The target was a DUF6957 domain-containing protein from Pseudoalteromonas.

Target sequence: MKLVTKLTDWAIVEVADADIGVRSKPLFLWGIVQEDQLGRYETGHYVCTSLIKSIAPTLMQVVTKSNNTYELSGSGQRIKVSIKEFEKLIEGYSPREISQLSSTTSLN

Starting minibinder sequence: SEEDEEEVVKEFEKDGAEILAAQRQEKDGKEYLIVLVRPKGTNRPVSYAFELDKDGRIIREVPLSIFAN

Predicted structure:
Amino acid sequence: MKLVTKLTDWAIVEVADADIGVRSKPLFLWGIVQEDQLGRYETGHYVCTSLIKSIAPTLMQVVTKSNNTYELSGSGQRIKVSIKEFEKLIEGYSPREISQLSSTTSLN
Amino acid sequence: SEEDEEEVVKEFEKDGAEILAAQRQEKDGKEYLIVLVRPKGTNRPVSYAFELDKDGRIIREVPLSIFAN
């Protein structure tokens, strides 16, 4: 039985202008920890993963390049972000916060 | 290969579905495209799988049971 990190409020993240491969667009996963069977994260903490390597579609699970397995809970979203916005996700901004920053930066 | 992936995406979008992911991955020496979608009128994602040839073109849709653990 493989230990997993269950994520809610998750987002499949496409990074624009990332040139890291040839066969499919590079995708990453962001989400809020619902339950972490590995004990790495507390419930409610964010996670921004390494590159998605594969999807286990019958289990709604994602395996990343670092060989960690995440289970997708509930509805989610697909977002497309710039490299700079992806850096913000890594720093702990949520997709909603990224969206709001993009809306306000055009004013100044 | 990107043309075939784009055509699958367009077909789902014609039906009002949102594409959440399209992921190419290998299993047992074969290449597949896994597509995760949110169908029109639902919040629950569903998955589809397609077998690819060596040029990345879609050969056929395959059952998800191939990926069961």

Every structure and every effect on binding described here was predicted by computation, not measured.

The first variant changed Q to L at position 25, in the binder's first strand. The glutamine lay against target S54 and hydrogen-bonded to the backbone of target I55. The substitution was predicted to destabilize the complex greatly, and it was dropped. No reliable binding arrangement emerged, plausibly because a leucine side chain cannot supply that hydrogen bond.

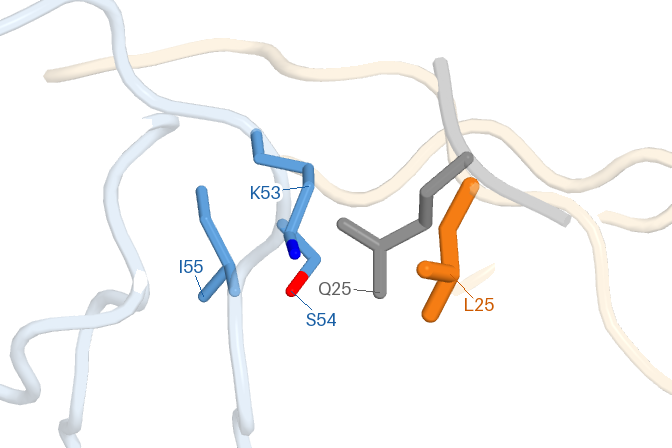
Q to L at position 25, overlaid on the earlier design's pose near target K53, S54 and I55, with the old side chain gray, the new one orange and target residues blue. Each close-up shows one of several predicted models, with close polar atoms joined by dashes; the description keeps to bonds found in a majority of the models.

Next came R to E at position 24, where the binder's arginine rested against target R23. This was predicted to stabilize the complex, giving a new best design so far. The glutamate touched target R23 and S24 and formed a salt bridge with R23, so attraction had probably replaced repulsion between two positive charges.

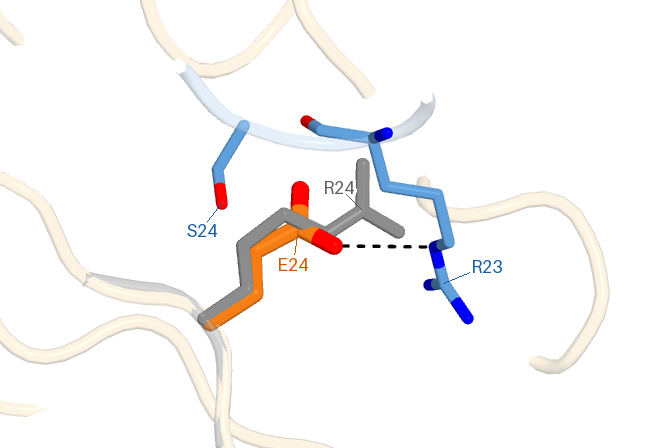
R to E at position 24, beside target R23 and S24.

With E24 in place, Q was changed to E at position 25, the binder's link to target S54 and the I55 backbone. A large destabilization was predicted, and Q25 stayed. The binder could not be placed with confidence. Glutamate has nearly the shape of glutamine, which suggested that its charge or its lack of a hydrogen-bond donor was responsible.

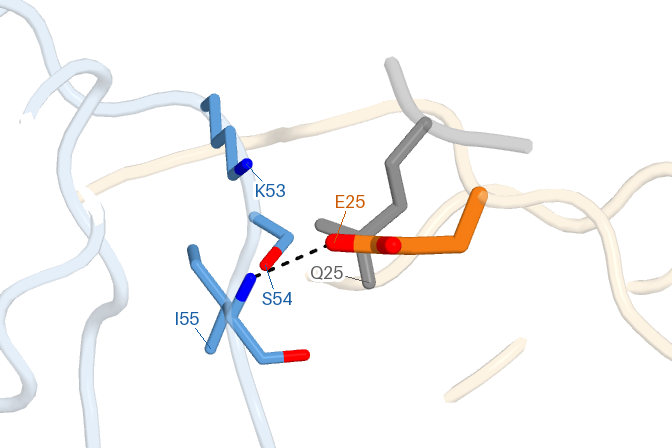
Q to E at position 25, near target K53, S54 and I55.

One variant combined A to V at position 22 with L to I at position 36. The alanine only grazed target L27 and R78, while the leucine, in the second strand, contacted target M60. Predicted stability was essentially unchanged, and neither substitution was kept. Binder I36 reached target I55 as well as M60, V22 remained peripheral, and binder L64 gained a backbone hydrogen bond to target T58. These extra contacts brought no evident net benefit.

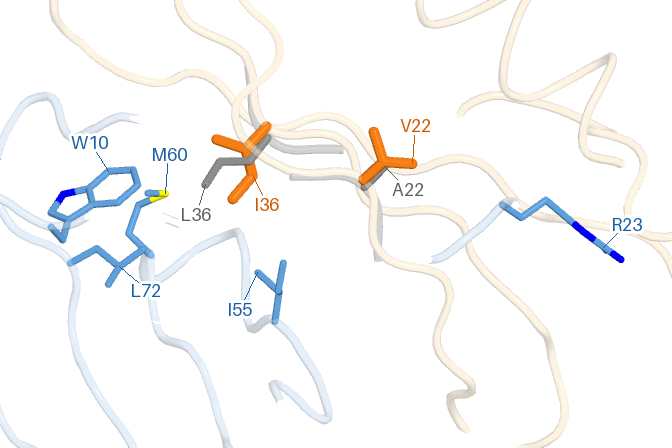
L to I at position 36 and A to V at position 22, with target W10, R23, I55, M60 and L72.

In the loop near the binder's C terminus, F to V at position 67 replaced a ring that sat against target P57. The substitution was predicted to destabilize the complex and was discarded. Valine still met the proline but probably covered it less fully, and binder R38 and P45 lost their contacts with target S75.

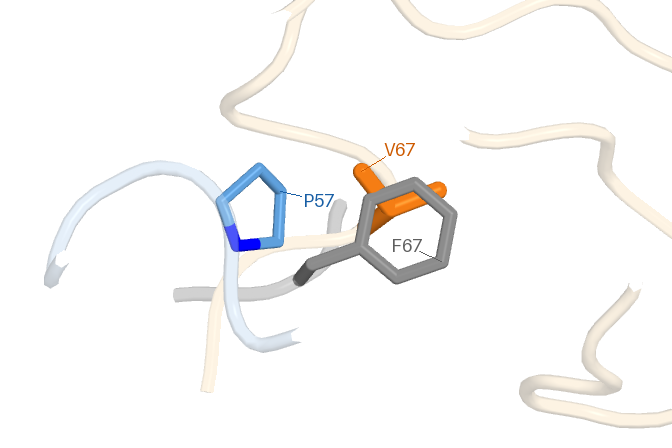
F to V at position 67, beside target P57.

The substitution of R to T at position 38 replaced a second-strand arginine that hydrogen-bonded to the backbone of target S75 and G76. It left predicted stability about the same, so R38 remained. Threonine made no lasting target contact, binder P45 lost target S75, and binder L20 gained target W10. The arginine's bonds were apparently either dispensable or offset by the new packing.

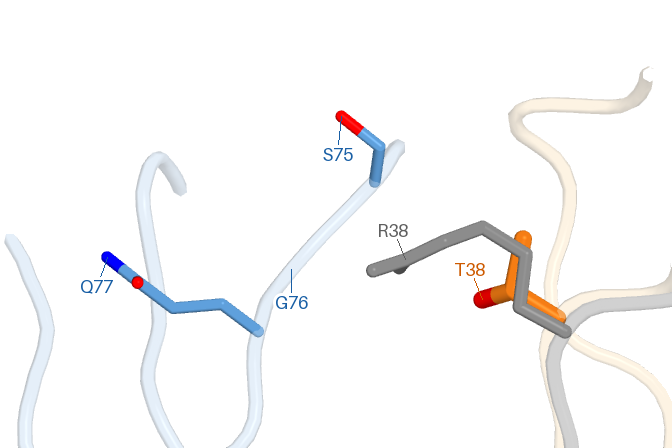
R to T at position 38, near target S75, G76 and Q77.

Another pair changed F to M at position 67 and A to I at position 68. The phenylalanine leaned on target P57, and the alanine scarcely reached target T58. Together they were predicted to destabilize the complex severely, and both were dropped. Isoleucine settled against T58, but methionine only brushed P57, and binder P45 lost target S75. Poorer coverage of the proline was a likely cause, although neither substitution was tested alone.

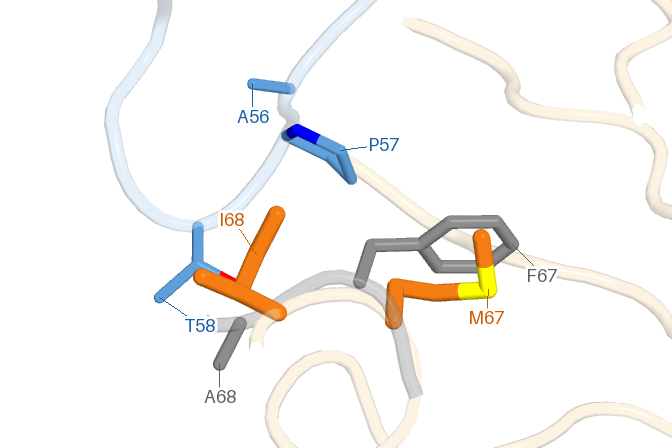
F to M at position 67 and A to I at position 68, with target A56, P57 and T58.

In the binder's first helix, E to R at position 5 altered a residue in faint contact with target S24. The prediction was a less stable complex, so E5 was retained. The arginine hovered near target R23, S24 and K25, where the two basic side chains may have repelled it.

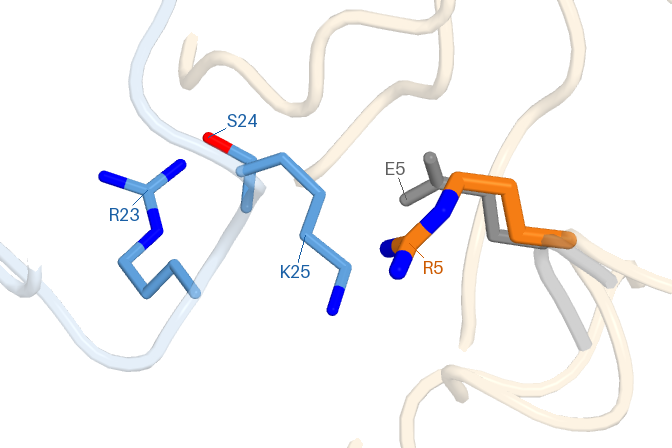
E to R at position 5, near target R23, S24 and K25.

The next variant joined E to F at position 24 with S to A at position 47. The glutamate contacted target S24 and formed the salt bridge with R23; the serine, in the third strand, touched target P57. The pair was predicted to be roughly neutral and was not adopted. Phenylalanine lay against target R23 and S24, with a backbone hydrogen bond to S24, and alanine still touched P57, while contacts with target S75 disappeared. Unless the substitutions offset each other, removing the original arginine at position 24 may have mattered more than making a salt bridge.

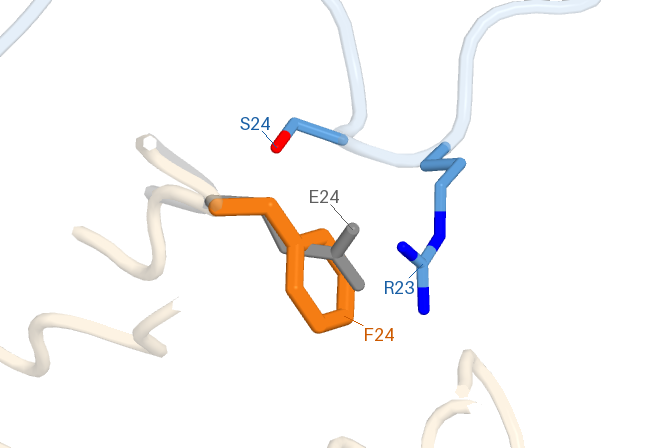
E to F at position 24, beside target R23 and S24.

The serine facing target P57 was then changed alone, S to P at position 47. This substitution was predicted to stabilize the complex and was carried forward. The new proline touched both target P57 and M60, and binder L36 reached target I55, although binder R38 and P45 let go of target S75. A nonpolar ring probably suited this hydrophobic patch better than a hydroxyl group did.

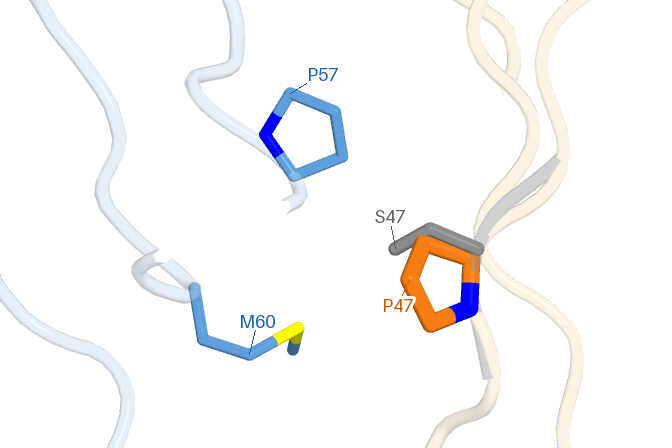
S to P at position 47, beside target P57 and M60.

Back in the first strand, Q to V at position 23 replaced a residue that contacted target I55 and hydrogen-bonded to the backbone of target K53. A more stable complex was predicted, and this variant became the best design so far. Valine gave up the hydrogen bond and nestled against target I52 and I55. Hydrophobic packing, perhaps helped by valine's preference for strands, seemed to outweigh the loss.

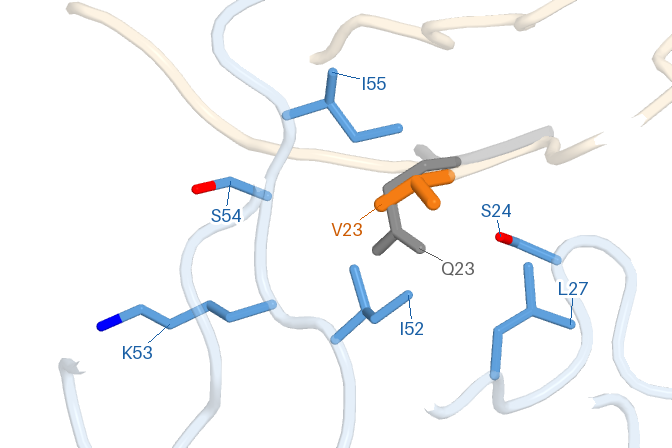
Q to V at position 23, with target S24, L27, I52, K53, S54 and I55.

Its neighbor, which lightly touched target L27 and R78, was changed from A to F at position 22. The variant was predicted to destabilize the complex and was set aside. The ring merely skimmed L27, and binder L20 lost its backbone hydrogen bond to target R78. Since valine had been tolerated here in a paired variant, the greater bulk may have pushed the strand out of position.

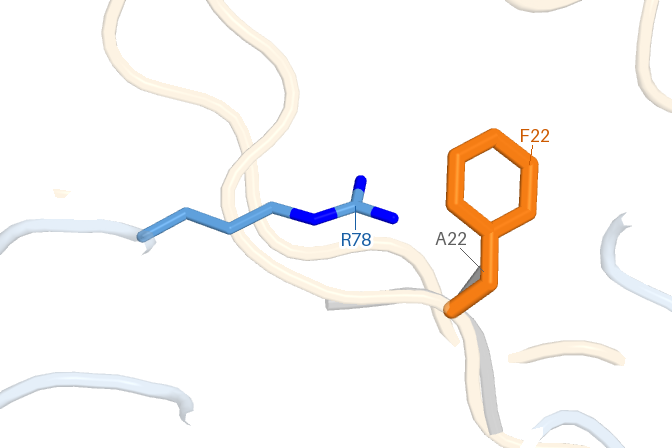
A to F at position 22, near target R78.

Two conservative substitutions followed, I to V at position 19 and F to Y at position 50. The first-strand isoleucine made marginal contact with target R78, and the third-strand phenylalanine had no persistent target contact. The pair was predicted to stabilize the complex, and both were kept. Valine remained marginal and tyrosine did not engage the target, so the contacts explained neither the gain nor which substitution produced it.

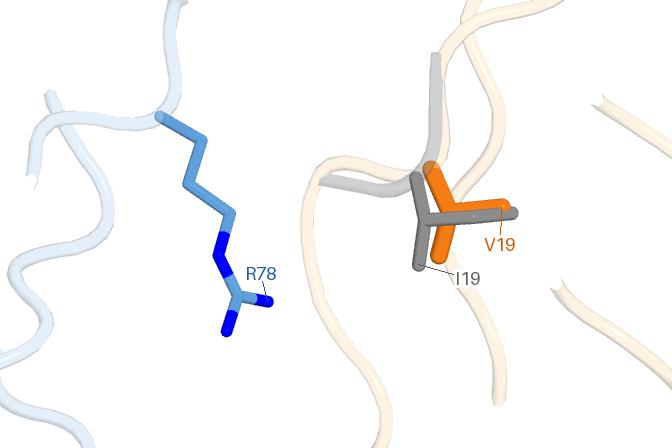
I to V at position 19, near target R78.

On this background, Q to L at position 25 was tried again, the glutamine still touching target S54 and bonding to the I55 backbone. Strong destabilization was predicted, and the variant was dropped. Leucine made only glancing contact with those residues, and binder V23 lost target I52. The glutamine thus appeared to position the adjoining stretch of strand too.

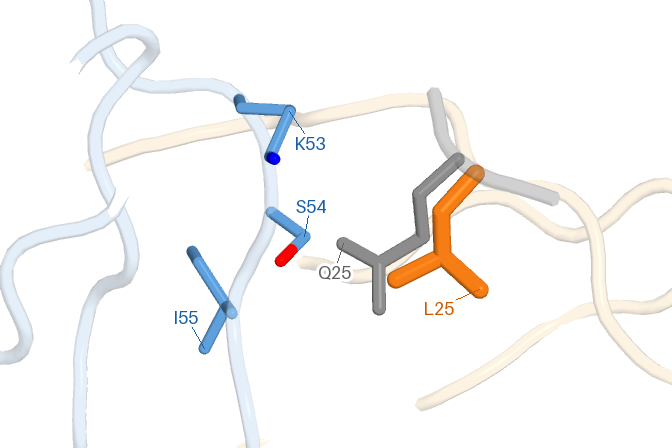
Q to L at position 25, near target K53, S54 and I55.

The substitution of L to F at position 64 enlarged a binder loop residue resting on target P57. It was predicted to destabilize the complex, so L64 stayed. The ring contacted target P57 and T58, and contacts with target S75 returned, but binder P47 lost target M60. The larger side chain may have tilted the binder away from the hydrophobic patch.

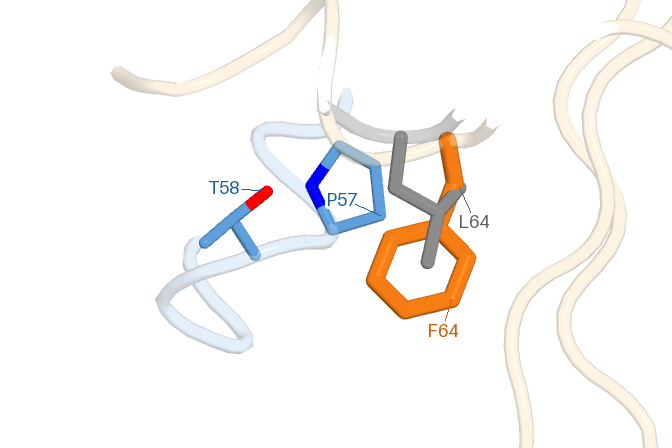
L to F at position 64, beside target P57 and T58.

The change of Q to E at position 25 was also revisited, again replacing the partner of target S54 and I55. Destabilization was predicted, and glutamine was retained. This time glutamate preserved both the S54 contact and a hydrogen bond to the I55 backbone, yet binder V23 lost target I52. Shielding a charge from water may have cost more than the bond repaid.

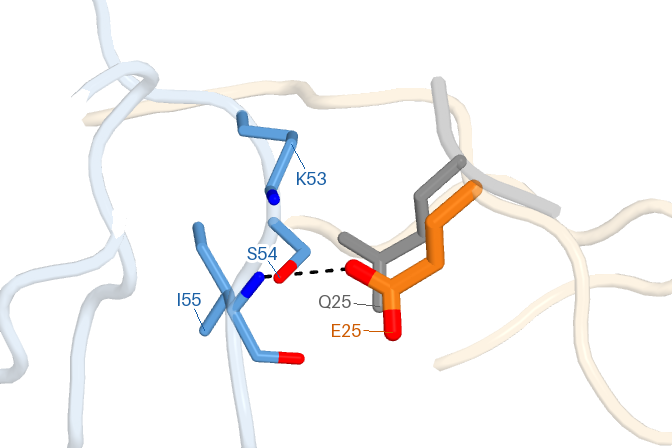
Q to E at position 25, near target K53, S54 and I55.

The best design overall carried V19, V23, E24, P47 and Y50. It was predicted to form a far more stable complex than the starting design, with a confidently modelled interface.

Final sequence: SEEDEEEVVKEFEKDGAEVLAAVEQEKDGKEYLIVLVRPKGTNRPVPYAYELDKDGRIIREVPLSIFAN

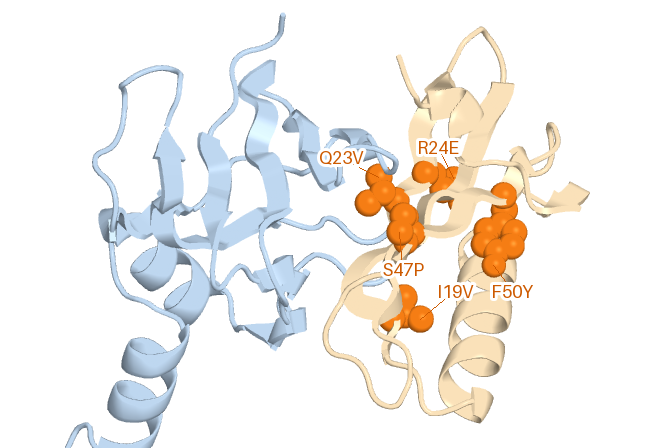
The whole final complex, with the target pale blue, the binder pale orange and side chains that differ from the start as orange spheres.

For this target, the predictions favored a first strand secured by binder Q25, bonded to the target I55 backbone, and by the backbone of binder L20, bonded to target R78. They favored compact nonpolar side chains over target I52, I55, P57 and M60, notably binder V23 and P47 alongside I34 and L36, with binder L64 and F67 also covering P57. Binder L20 and P45 met target W10, although neither was varied. Near target R23 and K25, glutamate was preferred to arginine at binder positions 5 and 24, whereas binder R38 appeared replaceable. The predictions argued against leucine or glutamate at position 25, phenylalanine at 22 or 64, and giving up the aromatic ring at 67.